Student: The target is a bacterial ligand-binding SRPBCC domain-containing protein: MKIYHLHKKQNLPISLDIAWDFLSDPKNLKTITPDYMGFHILSGADREMFEGQIIQYIVTPLLGIKTKWVTEITHIKDKEYFVDEQRFGPYALWHHKHFLKAIEGGVEMEDIVDYKIPMGILGQMVHPILVKPKLQEIFDYRTKKLEELFGKY

The starting design is a 69-residue minibinder: MSLSEKIDDYLYEIYEFLLDNKEKLGVSEEDIEKFYKNLLKYFREKTSDSEEALIKAKALLEFVEKAAQ

Backbone model:
Amino acid sequence: MKIYHLHKKQNLPISLDIAWDFLSDPKNLKTITPDYMGFHILSGADREMFEGQIIQYIVTPLLGIKTKWVTEITHIKDKEYFVDEQRFGPYALWHHKHFLKAIEGGVEMEDIVDYKIPMGILGQMVHPILVKPKLQEIFDYRTKKLEELFGKY
Amino acid sequence: MSLSEKIDDYLYEIYEFLLDNKEKLGVSEEDIEKFYKNLLKYFREKTSDSEEALIKAKALLEFVEKAAQ
């Protein structure tokens, strides 16, 4: 069983409060997700984030396969971090920690994703060629879009 | 031969290689079939940049062959 890790940091020239309000609203995920993902919220996004919140989407995240993704917001420490976990979806495991920290002149955002690909050894074969580069591309898009919205640090 | 046809050839080689080595890899013919169908769908949806897709298909075949070592 192979668990993979993705770790990204980004600084933005905005307050912690502005960054938190943006990231904690699931409607903003579409804004920072590439169009080719076909991101579409089905339910659960019409209230303020809370522990135990279930959010459902349609996305195309793995091997080009359109699928339903069910996320639970499992942990929240106001303006410090939150965790989303896949309950049903294309990964065997998806656990995403979002950290925010006030810094001089702005905020530091940190994303830590732990994930596992389905299909056992066949899934592991595609990870370095098809999955890891795609996830990197998606998070690079997120970085660029956040800079467009909020400026470069 | 078109880039699309070259890509399909690499994907089929992956499929045949996996079938030939399924016992060694501990995978079923059913799982190999699903995997192959998913690869076909993936590369058909990404053919707008056919040169990059060709490079990825070739790299995947090489990686799969090494993984069966």
């Amino acid at each position: 069983m192979k668990i993979y890790h993705l770790h990204k940091k980004q600084n933005l020239p905005i307050s912690l409060d502005i960054a938190w309000d943006f990231l904690s609203d699931p409607k903003n995920l579409k804004t920072i997700t590439p169009d080719y993902m076909g991101f579409h919220i089905l339910s659960g996004a019409d209230r303020e984030m809370f522990e135990g919140q279930i959010i459902q989407y349609i996305v195309t995240p793995l091997l080009g396969i359109k699928t339903k993704w069910v996320t639970e917001i499992t942990h929240i420490k106001d303006k410090e971090y939150f965790v989303d976990e896949q309950r049903f979806g294309p990964y065997a495991l998806w656990h995403h920690k979002h950290f925010l920290k006030a810094i001089e002149g702005g905020v530091e955002m940190e994303d830590i994703v732990d994930y596992k690909i389905p299909m056992g050894i066949l899934g592991q074969m595609v990870h370095p060629i098809l999955v890891k580069p795609k996830l990197q591309e998606i998070f690079d898009y997120r970085t660029k879009k956040l800079e467009e919205l909020f400026g470069k640090y | 031969m078109s880039l699309s046809e070259k890509i399909d050839d690499y994907l089929y080689e992956i499929y045949e290689f996996l079938l030939d080595n399924k016992e060694k890899l501990g995978v079923s013919e059913e799982d190999i079939e699903k995997f192959y169908k998913n690869l076909l769908k993936y590369f058909r949806e990404k053919t707008s940049d056919s040169e990059e897709a060709l490079i990825k298909a070739k790299a995947l075949l090489e990686f799969v062959e090494k993984a069966a070592q």

Where do they meet?

Tutor: At a largely hydrophobic site: target helix residues I121, L122, Q124, M125, V126, P128, I129, L130 and K134, with loop residues L63, G64, I65 and M119. All three binder helices contribute. Every structure and binding verdict here comes from computation, with no experiment behind it.

Student: Round 1 is L25→I + K41→H. Binder L25, in helix 1, rests on target M125, while K41, in helix 2, grazes target I65. Verdict?

Tutor: Predicted neutral, so the start remains the running best. I25 reaches target I121 as well as M125. H41 lies against target G64 and I65 and hydrogen-bonds to the G64 backbone. The added contacts bring no evident gain.

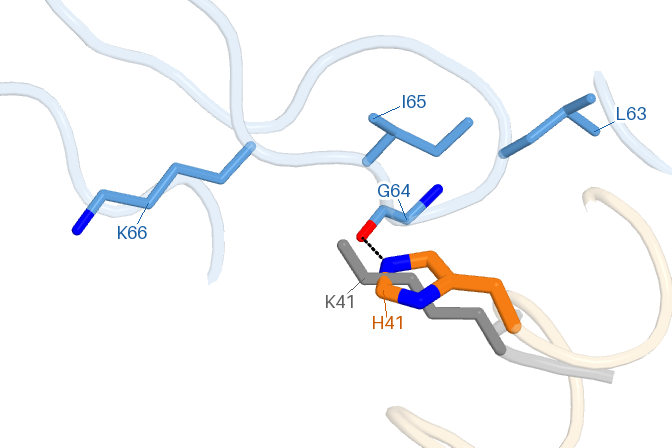
K41→H beside target L63, G64, I65 and K66, with the old side chain gray, the new one orange and target residues blue. The close-ups each come from a single predicted structure, whose polar contacts are dashed; some don't hold up in repeat predictions, and the text doesn't count them.

Student: Round 2 is N38→D + Y42→L, in helix 2. N38 touches target I65, and Y42 covers target L63, G64 and L130. Is that neutral for binding?

Tutor: No, it's predicted to be detrimental, and no reliable pose emerges. A charge near hydrophobic residues or the loss of the ring could be responsible, but the two aren't separated.

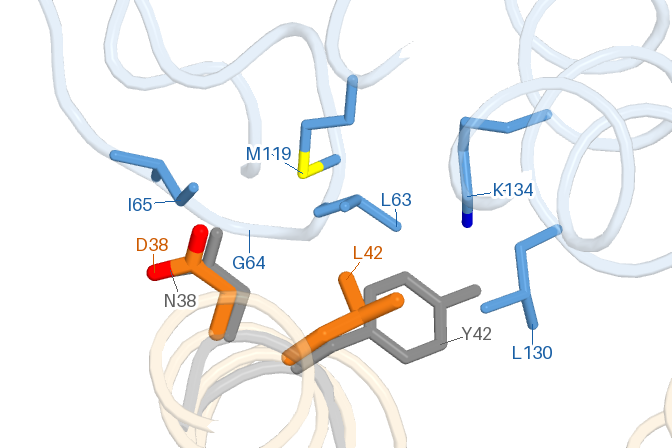
N38→D + Y42→L, overlaid on the earlier pose, near target L63, G64, I65 and L130.

Student: Round 3 is E45→K + A67→F. E45, in helix 2, brushes target G64, and A67, in helix 3, just reaches target M125. A weaker or stronger partner?

Tutor: Stronger, the prediction suggests, and it becomes the running best. K45 hydrogen-bonds to the backbone of target G64, while F67 spreads over target I121, Q124 and M125. Either the polar anchor or the broader packing may help, or both.

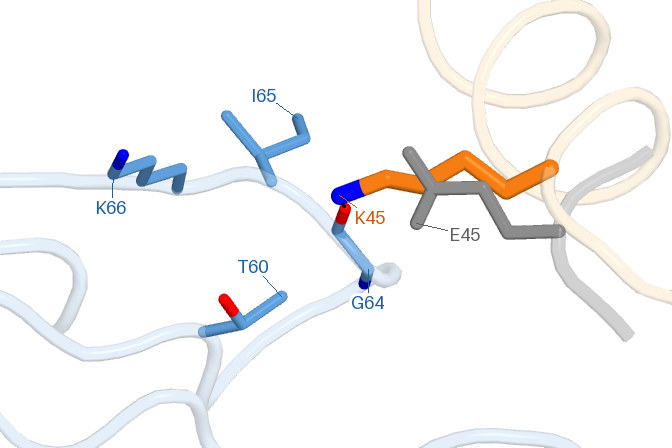
E45→K beside target T60, G64, I65 and K66.

Student: Round 4 is V27→M + F67→M. Binder loop residue V27 meets target L122, and F67 covers target I121, Q124 and M125. What happens to affinity?

Tutor: Predicted affinity falls sharply, leaving no trustworthy pose. Flexible methionines may fit less well than the compact valine and flat ring, though neither substitution can be blamed alone.

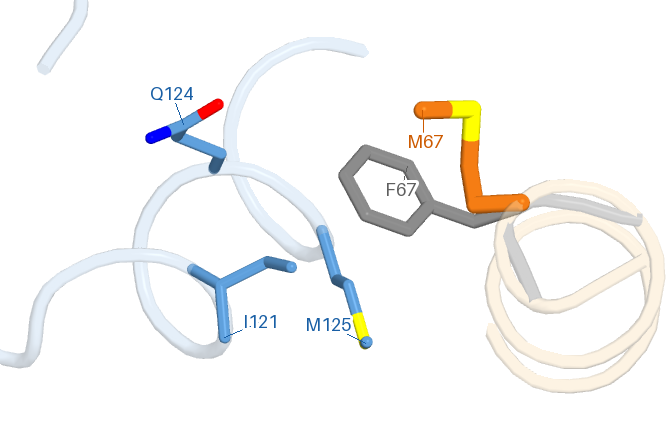
F67→M, overlaid on the earlier pose, near target I121, Q124 and M125.

Student: Round 5 is F63→N, in helix 3, where the binder's ring lies against target M125 and P128. Your verdict?

Tutor: Highly beneficial in the model, giving a new running best. N63 trades that packing for a hydrogen bond to the backbone of target M125. This lone substitution earns the credit, probably because a small amide suits an accessible backbone group better than a bulky ring does.

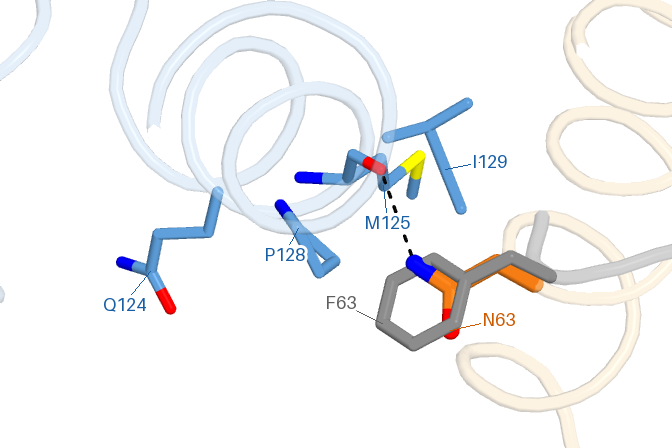
F63→N beside target Q124, M125, P128 and I129.

Student: Round 6 is L60→Y. This helix 3 leucine sits against target V126 and I129. Is the change neutral?

Tutor: No, it's predicted to be severely detrimental. There is no dependable pose to inspect, but tyrosine may be too large or polar for this hydrophobic spot.

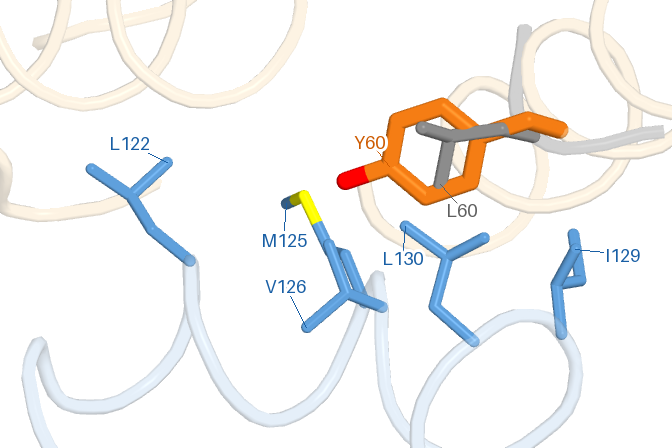
L60→Y near target L122, M125, V126, I129 and L130.

Student: Round 7 is K41→N + K46→Y, in helix 2. K41 now leans on target I65, while K46 has no consistent contact. Weaker or stronger?

Tutor: Apparently neither, as modelled, so both lysines stay. Y46 finds target L62, but N41 holds no contact and binder K34 loses target M119. The gain and losses may cancel.

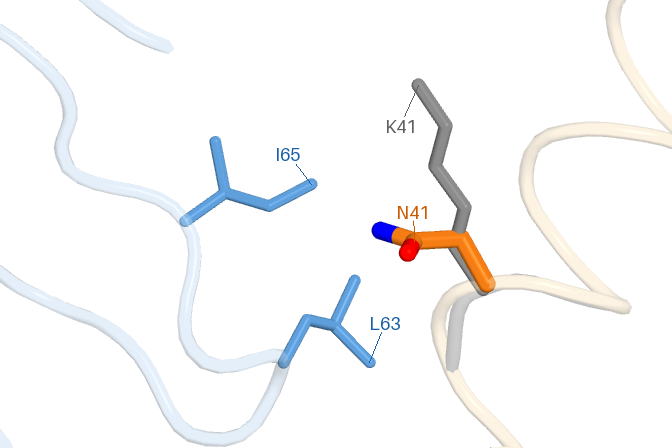
K41→N beside target L63 and I65.

Student: Round 8 is D49→N, at a binder loop position with no lasting target contact. How does affinity respond?

Tutor: There is no discernible effect on computed affinity. N49 doesn't engage the target either, which probably explains why removing the charge matters little.

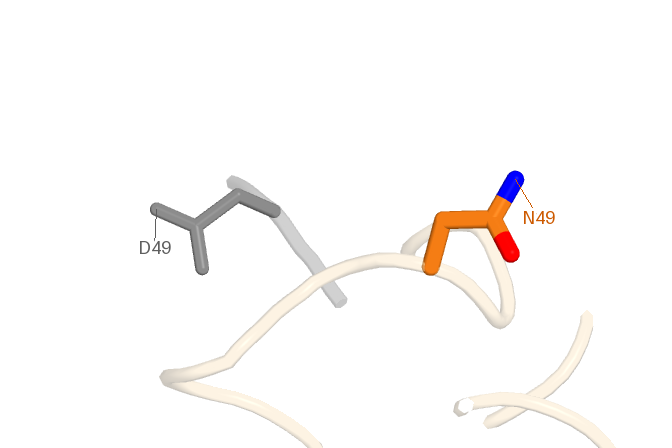
D49→N, with the old binder overlaid on the new pose and no target residue close enough to draw.

Student: Round 9 is K41→F + Y42→M. K41 contacts target I65, and Y42 contacts target L63 and L130. Verdict on this pair?

Tutor: Neutral by prediction, and not kept. F41 and M42 retain those same partners. Methionine seems able to supply the hydrophobic packing of tyrosine, at least alongside F41.

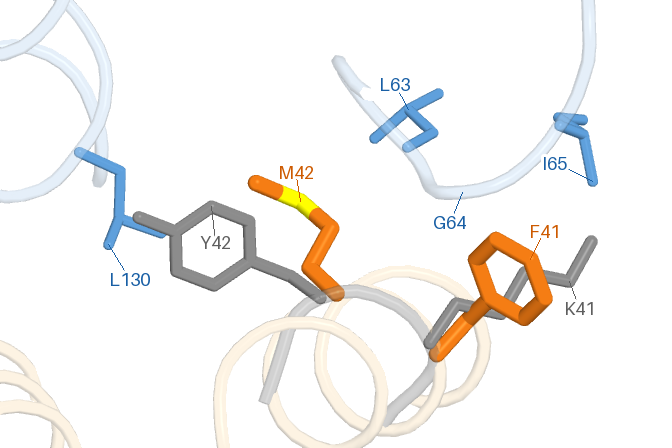
K41→F + Y42→M beside target L63, G64, I65 and L130.

Student: Round 10 is D20→E + N38→I. D20, in helix 1, has no stable contact, and N38 now only skims target M119. Is binding unaffected?

Tutor: No, the pair is predicted to be beneficial, and both enter the running best. I38 nestles against target L63 and M119, although binder K34 loses its M119 contact. E20 remains unengaged, so hydrophobic packing by I38 is the likelier cause, though it isn't tested alone.

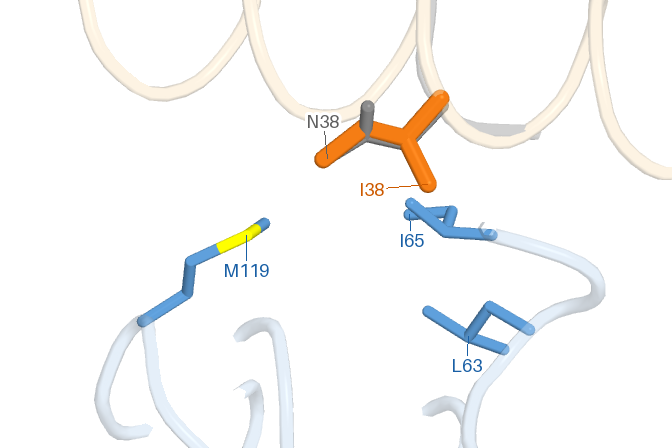
N38→I beside target L63, I65 and M119.

Student: Round 11 is L3→T + S48→A, in helix 1 and a loop of the binder. Neither residue holds on to the target. Is this variant weaker or stronger?

Tutor: Neither, it appears from the prediction. T3 and A48 also lack steady contacts, as expected of positions outside the interface.

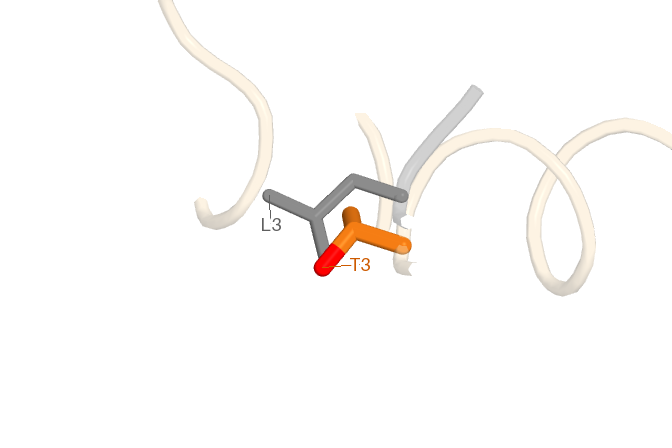
L3→T, with no target residue close enough to draw.

Student: Round 12 is L18→F + Y42→F. L18, in helix 1, touches target L122 and M125, and Y42 touches target L63 and L130. What is the effect on affinity?

Tutor: Predicted affinity decreases. Both phenylalanines keep those partners, binder F35 gains target M125, and binder L60 gains target M125 and L130. However, binder L25 loses target M125. A bulkier F18 might disturb the packing, or the hydroxyl of Y42 might be missed, although round 9 manages without it.

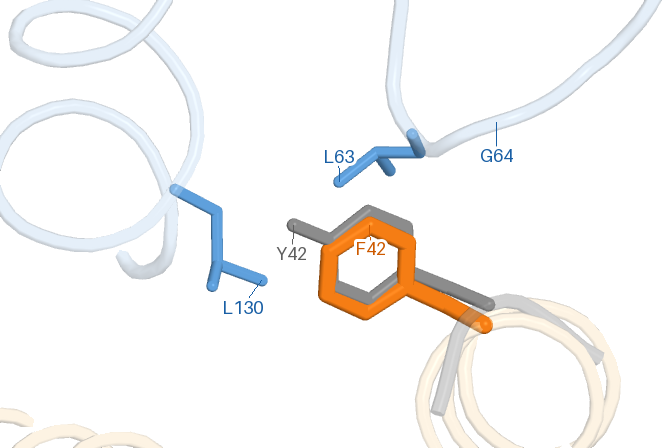
Y42→F beside target L63, G64 and L130.

Student: Round 13 is I32→L + K56→Y. I32, in helix 2, grazes target L122, while K56, in helix 3, lies along target I129 and L130. Verdict?

Tutor: Detrimental, according to the model. L32 settles against target L122, but Y56 keeps only target I129. Lysine's flexible hydrocarbon stem may span the two target residues better than a ring, though L32 could also be at fault.

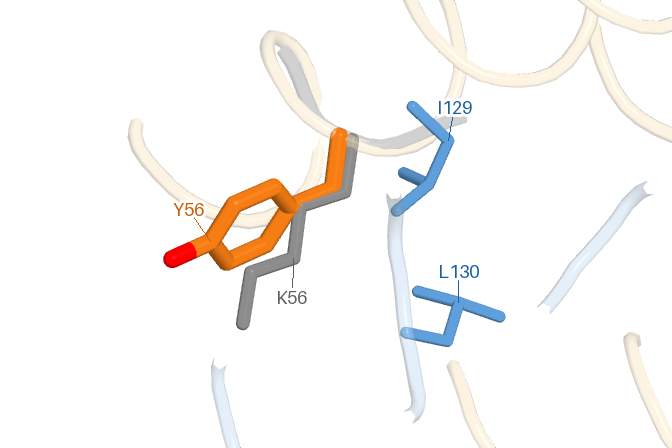
K56→Y beside target I129 and L130.

Student: Round 14 is E65→K, at a helix 3 position without a regular target partner. Is that neutral for binding?

Tutor: Yes, predicted neutral. Binder K65 finds no partner either, so the reversed charge probably lies too far from the site to matter.

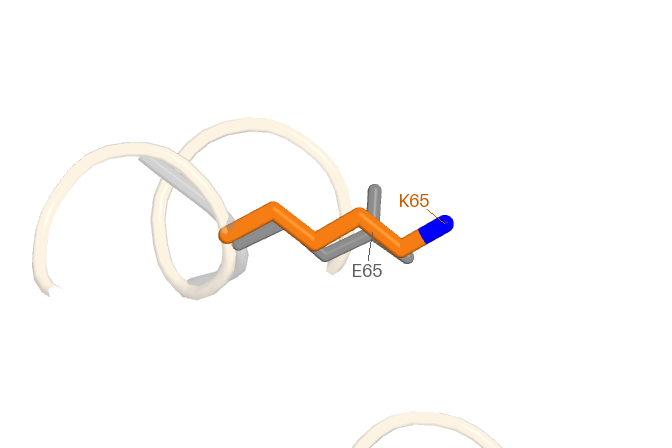
E65→K, with no target residue close enough to draw.

Student: Round 15 is L39→V, in helix 2. The leucine lightly brushes target V126 and L130. A weaker or stronger partner?

Tutor: Neither, as computed. V39 keeps only a faint touch on target V126, suggesting that the leucine's extra reach contributes little.

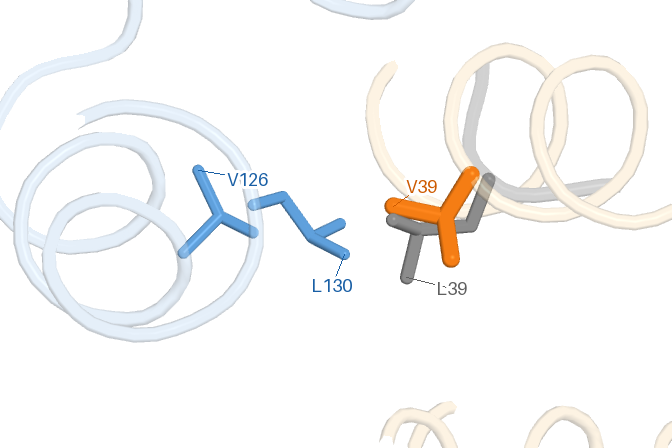
L39→V beside target V126 and L130.

Student: Round 16 is E13→A + E65→K, in helices 1 and 3. Neither glutamate makes a persistent target contact. How does affinity fare?

Tutor: Modelled affinity shows no clear change. A13 and K65 stay unengaged too, and making the binder less negative here seems to offer nothing.

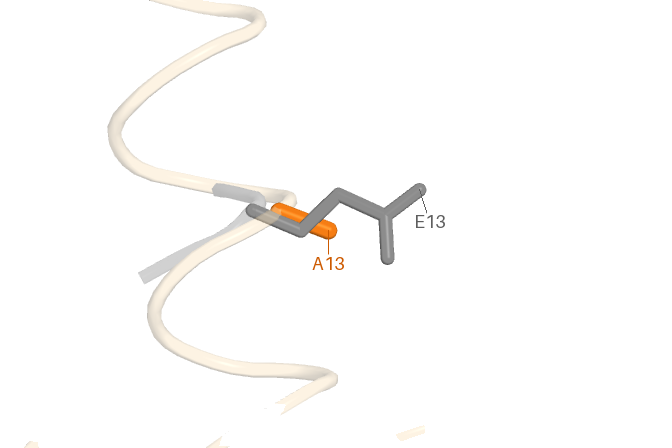
E13→A, with no target residue close enough to draw.

Student: Round 17 is L25→V + L39→F. L25 rests on target M125, and L39 just reaches target V126 and L130. What's the verdict?

Tutor: Predicted detrimental. F39 presses against target L63, V126 and L130, but binder I38 loses target L63, and V25 exchanges target M125 for I121. The ring may crowd its neighbor, or valine may be too short to reach M125, which isoleucine retains in round 1.

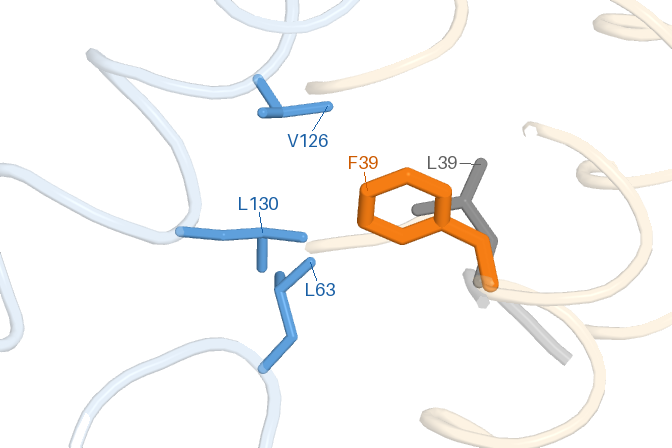
L39→F beside target L63, V126 and L130.

Student: Round 18 is L60→R. In the running best, this leucine contacts target V126. Is the substitution neutral?

Tutor: No, the prediction is strongly detrimental, with no credible pose. Arginine probably brings too much length and charge to a nonpolar surface. Together with the tyrosine result, that suggests little tolerance for larger, more polar side chains here.

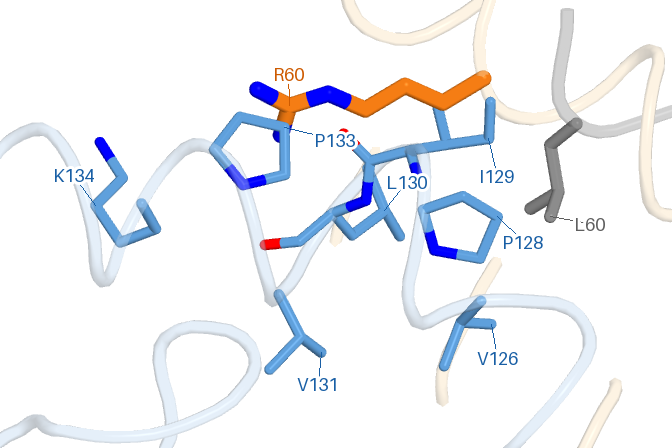
L60→R, overlaid on the earlier pose, near target V126, I129, L130 and K134.

Student: Which design comes out best overall?

Tutor: The running best from round 10, predicted to bind far better than the start. It carries D20→E + N38→I + E45→K + F63→N + A67→F: MSLSEKIDDYLYEIYEFLLENKEKLGVSEEDIEKFYKILLKYFRKKTSDSEEALIKAKALLENVEKFAQ

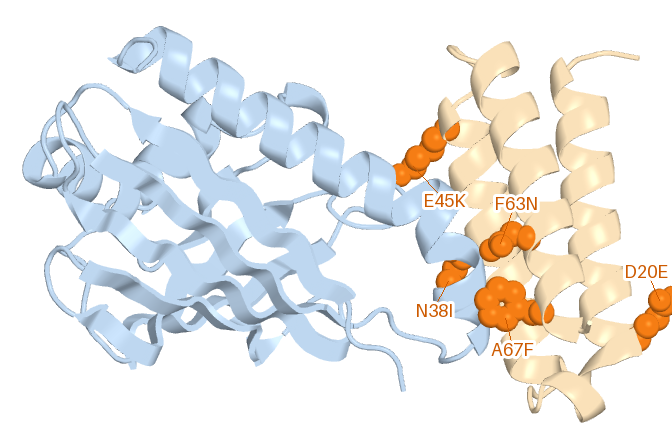
The final complex, with the target pale blue, the binder pale orange and side chains that differ from the start as orange spheres.

Student: So what does this target want from a binder?

Tutor: The predictions favor broad hydrophobic coverage. Binder L18, L25, V27 and V64 gather around target L122 and M125, while binder F35 spans target M119, L122 and V126. A leucine at binder position 60 suits target V126, and the ring of F67 covers target I121, Q124 and M125. Binder I38 and Y42 connect target L63 with M119 and L130, and binder F43, A59 and the stem of K56 cover target I129 and L130 between them.

They also favor polar groups that reach the target's backbone: binder N63 to target M125, the clearest single gain, and binder K45 to target G64. The benefits of K45, F67 and I38 are less certain individually, since each arrives in a pair.

Student: And what should a design avoid?

Tutor: Above all, the predictions argue against large polar or charged residues at binder position 60, and against replacing V27 and F67 together with methionine. More tentatively, they discourage aspartate at 38 combined with leucine at 42, and changes that pull binder L25 off target M125 or binder K56 off target L130. Substitutions away from the interface do little by themselves, and extra contacts alone don't guarantee better predicted binding.